A tyrosine on a helix of the target, with a loop phenylalanine close by in sequence, marks the site where a nanobody (VHH) is modelled against a LysM domain-containing protein from Bacillales.

Target sequence: MFKKSLLTGLAAVSMLAFSFPVESFAHANTHTVQKGDSIYKIAMKHGVSAQQLQAVNDKENTEIYPGEQLQLPVALSASEKDLLARLVEAEAKGESYAGKVAVATVVLNRVESDRFPDSLNGVIYDGIQFSPVLNGTINQPASAESKRAVNEAVAYQGFDRESLFFYNPDKAQSDYLSSKEVTTIIGDHVFLR

Starting nanobody: QLQLVESGGGLVQPGGSLRLSCEASGFTSDLPVMYWYRQAPGKQRELVAFIFLTGSAYYADSVKGRFTISRDNAKNTVYLQMNSLRPEDTAIYYCVTKALTSTTVTVYWGKGTPVTVSS

This is the structural model for those sequences.
Amino acid sequence: MFKKSLLTGLAAVSMLAFSFPVESFAHANTHTVQKGDSIYKIAMKHGVSAQQLQAVNDKENTEIYPGEQLQLPVALSASEKDLLARLVEAEAKGESYAGKVAVATVVLNRVESDRFPDSLNGVIYDGIQFSPVLNGTINQPASAESKRAVNEAVAYQGFDRESLFFYNPDKAQSDYLSSKEVTTIIGDHVFLR
Amino acid sequence: QLQLVESGGGLVQPGGSLRLSCEASGFTSDLPVMYWYRQAPGKQRELVAFIFLTGSAYYADSVKGRFTISRDNAKNTVYLQMNSLRPEDTAIYYCVTKALTSTTVTVYWGKGTPVTVSS
């Protein structure tokens, strides 16, 4: 009398050591205004543009009230923010936080300009524009400060809407760049339009 | 009405100190960056320092180590502590901020506070 053969189905189901990594973030398509919030702080928190946050919510000024629900604008992807942060880390290593914000802002300004590719990847990988792309340092992880600087630049691009170029005149000579109008100087970098 | 009002300027001897203040009023949101600019007689306006809402500061090389920018976000006030003043620091000092709209960035300038460094 044969009674075996029933072992397989039950053990396979019971032994799924499945870590359930389904952490649904509350999907960030809306934000409920809390006491002490501002448009800028909400933009920083969600990694979005403050101006776009105003625009998608029809805010002519920045007045918001606790309990109000705000629609979040479309943001750069996590991979795009990480790419920009790695570029900033490599280009502005040793520069102040302000210098890192300024470098990130130039890249974002290029994305908005019709003189450059209209995507972040297109701007960053455009030919030989950035040494970190050529020498591979763009593949190194970014510091927390560089990541924070990217969030600052994304949230408040009004910091510098004009600059499209930067260089360190102590490390490079360029007739092309030196012929352009200087917008600001931060640390060792000259910013230009 | 949106205003930036500077105070604390005056006449001081070389090596002296002044503290400038700028109160922002009528703004309905945080000011992400607040700036000090100056304009000496016959010269263009130049950046002196700026400070982010979070307290990170930047200084022009000509003032680094002598000037300190700070802000009180509860009062929407920015300060410039100026130490070891030199005759070349003589200028009108302007408080500046940039406020966002959905489509533009509007730059606001204070009236300025004069600083004279002279024997």

All interfaces here are computer models, and every effect on binding is a prediction drawn from them rather than a measurement.

The design F50Y/T101I/S102A ranks worse than the starting nanobody, which remains the running best. In the binder's CDR2, Tyr50 keeps target Ala98 but loses Phe159. In CDR3, Ile101 gives up a backbone hydrogen bond to target Gln51, and Ala102 only brushes target Gln54, where serine packed. Any of these losses may contribute.

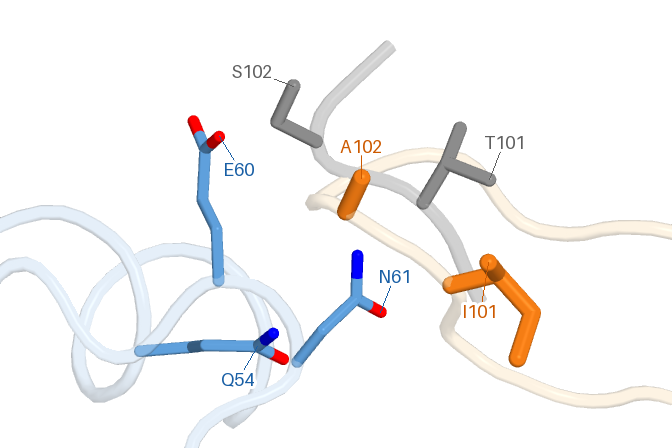
T101I and S102A near target Gln54, Glu60 and Asn61, with the old binder laid onto the new pose, old side chains gray, new ones orange and target residues blue. In every panel, a dashed line is a polar contact in that particular model; the text goes by what most predictions agree on, which may be fewer bonds.

D30T/F50V underperforms the start by a wide margin and cannot be placed reliably on the target. In the running best, Asp30 of CDR1 hydrogen-bonds to target Ser38 and forms a salt bridge with Lys41, while binder Phe50 lies against target Ala98 and Phe159. Threonine lacks the charge and valine the reach, so both patches plausibly suffer.

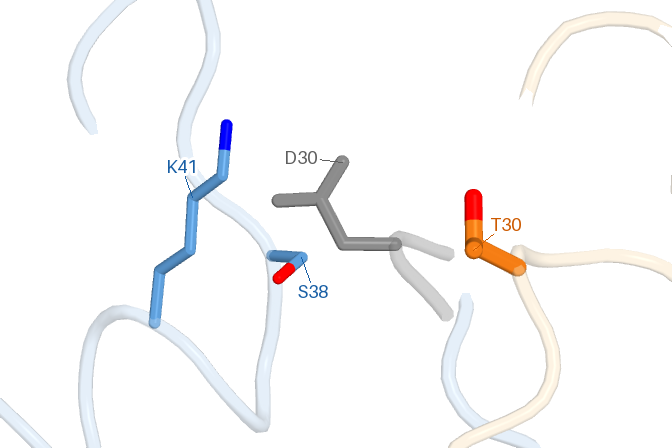
D30T beside target Ser38 and Lys41.

S29G/V33I/T106R ranks better and becomes the running best. In CDR1, Ile33 rests on target Tyr156 as valine did, with a larger nonpolar surface, while binder Gly29 and Arg106 make no lasting contact. Binder Tyr35 gains a hydrogen bond to target Tyr156 as binder Lys98 loses one, and packing on target Phe159 passes from the binder's Phe50 and Phe52 to its Pro32 and Lys98. This rearrangement may explain the gain, but no single replacement can be credited.

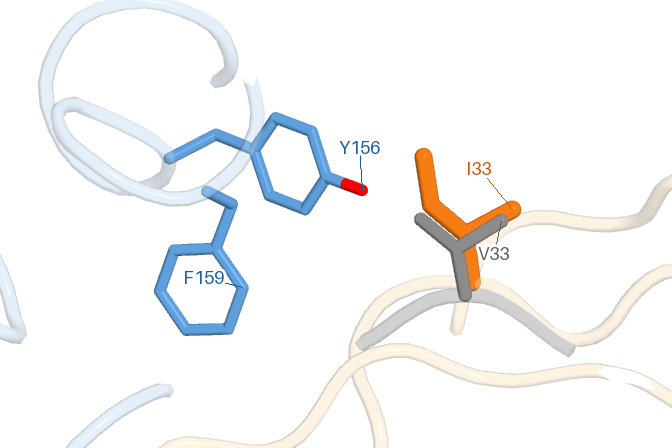
V33I beside target Tyr156 and Phe159.

With L53D/T101L, the design ranks far worse than the new running best, and its pose is uncertain. Leu53 of CDR2 had packed against target Lys41, whereas binder Thr101 only grazed target Glu60 and Asn61. Although aspartate could in principle pair with lysine, this spot may prefer nonpolar contact along the lysine's carbon chain.

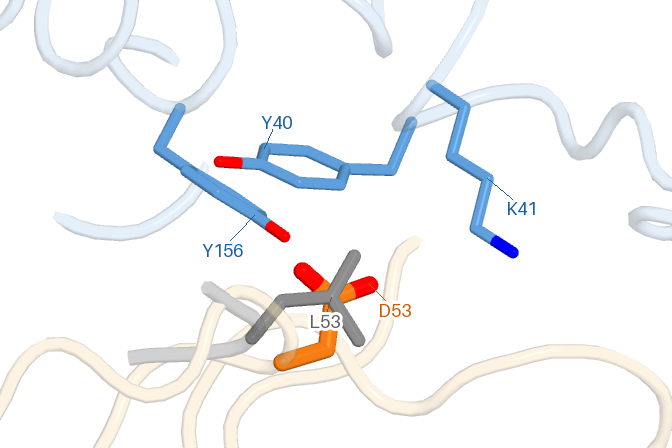
L53D among target Tyr40, Lys41 and Tyr156.

F50L/F52L underperforms heavily in silico. Binder Phe52 spans target Tyr97, Ala98, Val101 and Glu152, but leucine reaches only Tyr97 and Ala98. Binder Leu50 scarcely meets target Ala98, on which phenylalanine packed. Since both replacements stay hydrophobic, the size and flat shape of the rings seem to matter on this helical surface.

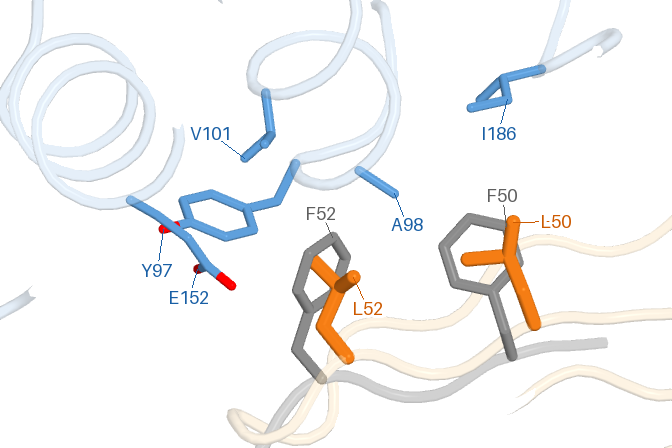
F50L and F52L with target Tyr97, Ala98, Val101, Glu152 and Ile186.

The design D30W/L100H/T101S ranks far worse and yields no trustworthy pose. Tryptophan cannot reproduce the salt bridge from binder Asp30 to target Lys41, and histidine brings a polar ring to where Leu100 of CDR3 packed on target Gln51, Gln54 and Phe159. Binder Thr101 had little contact to lose.

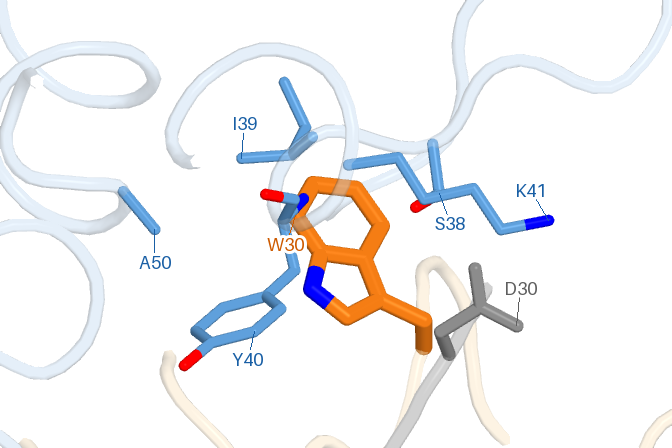
D30W, with the variant laid onto the earlier design's pose, near target Ser38, Tyr40 and Lys41.

T54F/T104G outperforms the running best, and both replacements are carried forward. Thr54 of CDR2 hardly reached target Glu152, whereas phenylalanine packs against target Met44, whose flexible, sulfur-containing side chain suits an aromatic ring. Binder position 104 only skims target Gln51 before and after, and binder Ser102 loses a backbone hydrogen bond to target Gln54. The new packing is the likelier benefit, although this design does not separate the two replacements.

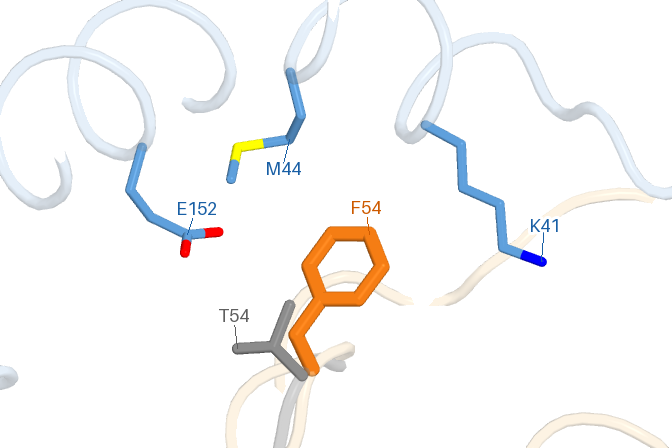
T54F near target Lys41, Met44 and Glu152.

L53N/S102Y ranks far worse than this updated running best, with no dependable placement. Binder Leu53 had lain against target Tyr40 and Lys41, and binder Ser102 had hydrogen-bonded to the backbone of target Glu60. Asparagine may be too polar for the first site, or tyrosine too bulky for the second.

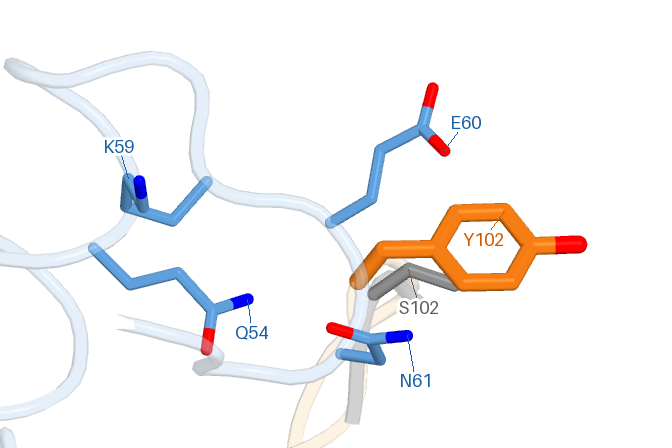
S102Y near target Gln54, Lys59, Glu60 and Asn61.

P32G/L53I/F54L underperforms markedly. Binder Ile53 retains target Tyr40 and Lys41, and binder Leu54 still reaches target Met44. The clearest loss is in CDR1, where Pro32 nestled among target Tyr40, Tyr156 and Phe159, and glycine makes only faint contact with the tyrosines. Removing the proline ring probably costs both packing and loop rigidity.

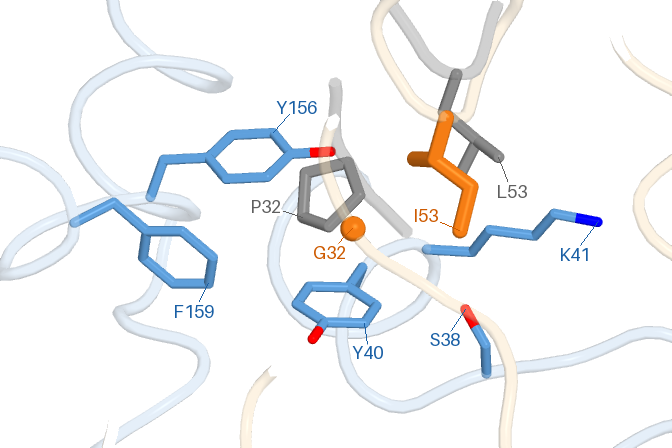
P32G and L53I with target Tyr40, Lys41, Tyr156 and Phe159.

The combination D30E/P32R/F52L ranks far worse, and its position on the target is unresolved. Glutamate keeps the charge that paired with target Lys41 but extends it farther, arginine puts a long, charged chain in proline's aromatic niche, and leucine removes the ring that reached target Val101. Without a reliable pose, the cause stays open.

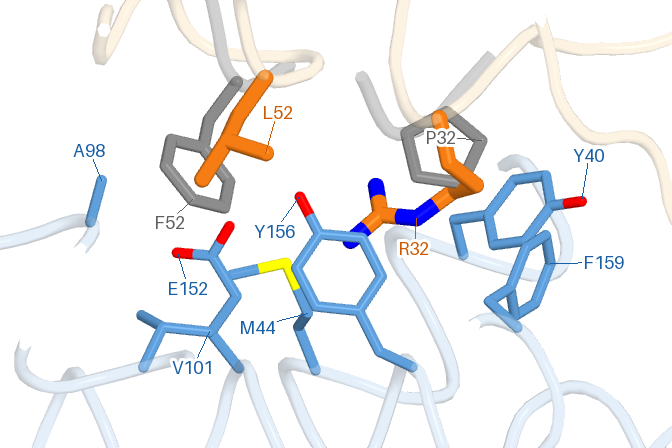
P32R and F52L with target Tyr40, Ala98, Val101, Glu152, Tyr156 and Phe159.

K98R/A99D/V105T, all in CDR3, underperforms by a large margin. Binder Lys98 had packed on target Phe159 and hydrogen-bonded to its backbone, and arginine does neither. Binder Thr105 loses valine's packing on target Gly158 and Phe159, and binder Asp99 finds no stable partner. CDR3 thus appears to lose much of its hold on this target loop, even with the charge at binder position 98 conserved.

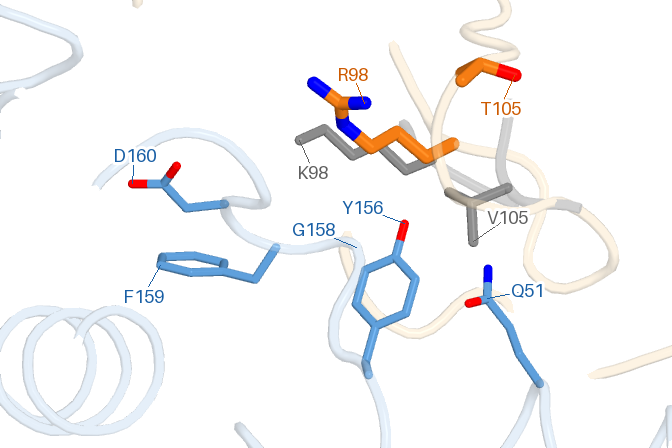
K98R and V105T near target Tyr156, Gly158 and Phe159.

F54T/A99R/R106T, which restores two starting residues, ranks far worse. Binder Arg99 gains a hydrogen bond to target Thr62, but binder Thr54 leaves target Met44, and binder Tyr35 loses its bond to target Tyr156. Binder position 106 has no steady contact either way. The result fits a useful role for the binder's Phe54 without isolating it.

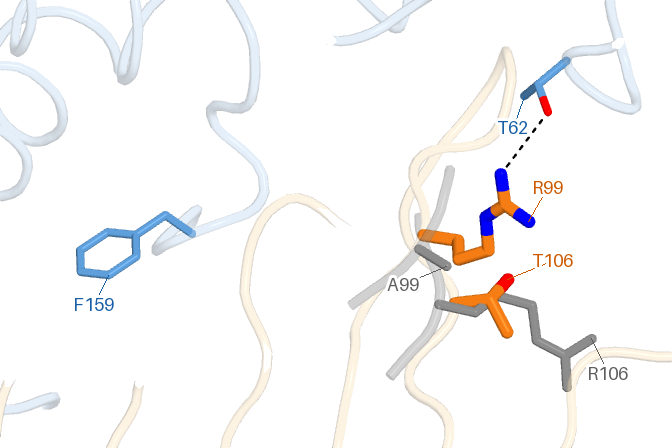
A99R and R106T with target Thr62 and Phe159.

With T28I/P32Y, the design underperforms severely. Binder position 28 stays at the fringe near target Thr62, while binder Tyr32 keeps target Tyr40 and Tyr156 but misses Phe159. These modest contact changes do not explain so large a drop, though proline may also help by shaping CDR1.

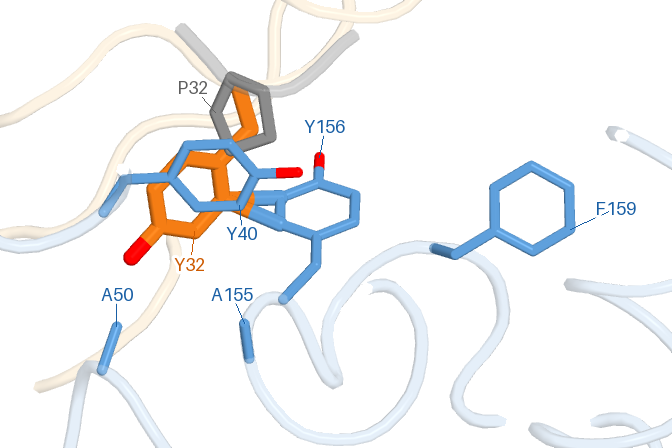
P32Y among target Tyr40, Tyr156 and Phe159.

I33D/F52V/S56Y ranks far worse and gives no convincing pose. It puts a charge where binder Ile33 met target Tyr156, shrinks the broadly packed binder Phe52, and adds bulk where binder Ser56 sat against target Tyr97. Each could disturb the fit.

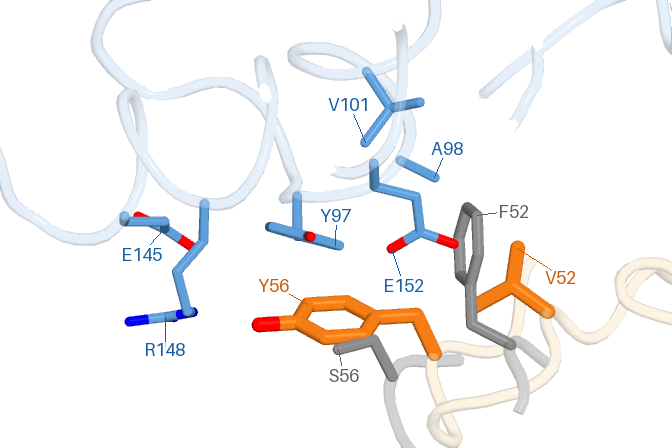
F52V and S56Y near target Tyr97, Ala98, Val101 and Glu152.

F52S/L100V greatly underperforms the running best. Binder Val100 keeps leucine's partners and adds target Tyr40. Binder Ser52 hydrogen-bonds to target Glu152 and touches Tyr156 but abandons Tyr97, Ala98 and Val101, while binder Tyr58 loses target Ala98 and Gly187. The new contacts apparently cannot make up for the lost aromatic packing.

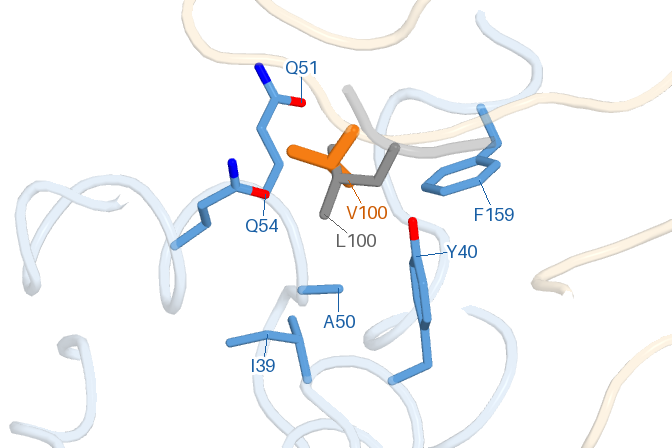
L100V with target Tyr40, Ala50, Gln51, Gln54 and Phe159.

The overall best design carries S29G/V33I/T54F/T104G/T106R. It ranks far better than the start, and its interface is predicted with confidence.

Final sequence: QLQLVESGGGLVQPGGSLRLSCEASGFTGDLPIMYWYRQAPGKQRELVAFIFLFGSAYYADSVKGRFTISRDNAKNTVYLQMNSLRPEDTAIYYCVTKALTSTGVRVYWGKGTPVTVSS

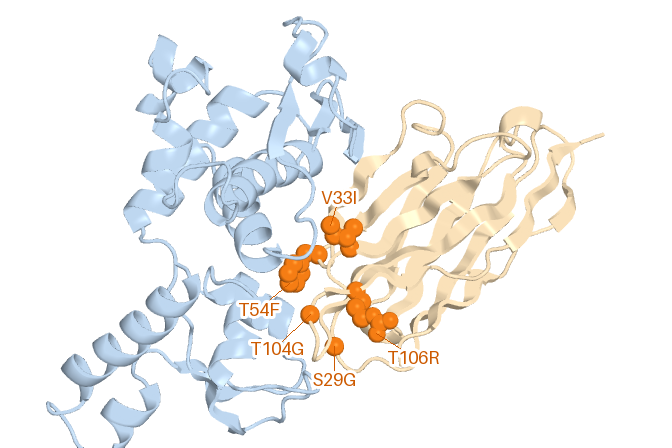
The whole final complex, with the target pale blue, the binder pale orange and side chains that differ from the start as orange spheres.

Because every design changes several positions, the preferences of this target are inferences. In the binder's CDR1, the predictions favor a short acidic Asp30 for target Ser38 and Lys41, a compact Pro32 among target Tyr40, Tyr156 and Phe159, and nonpolar Ile33 with hydrogen-bonding Tyr35 at target Tyr156. In CDR2, they favor aromatic Phe50, Phe52 and Tyr58 around target Ala98, nonpolar Leu53 against target Tyr40 and Lys41, and Phe54 on target Met44. In CDR3, they favor Lys98 and Val105 at the target's Phe159 loop, aliphatic Leu100 against target Gln51 and Gln54, and a small, polar Ser102 near target Glu60. They disfavor designs that shrink the CDR2 rings, replace the binder's Asp30 or Pro32, or put polar groups at its nonpolar contacts, even when a new hydrogen bond forms in return.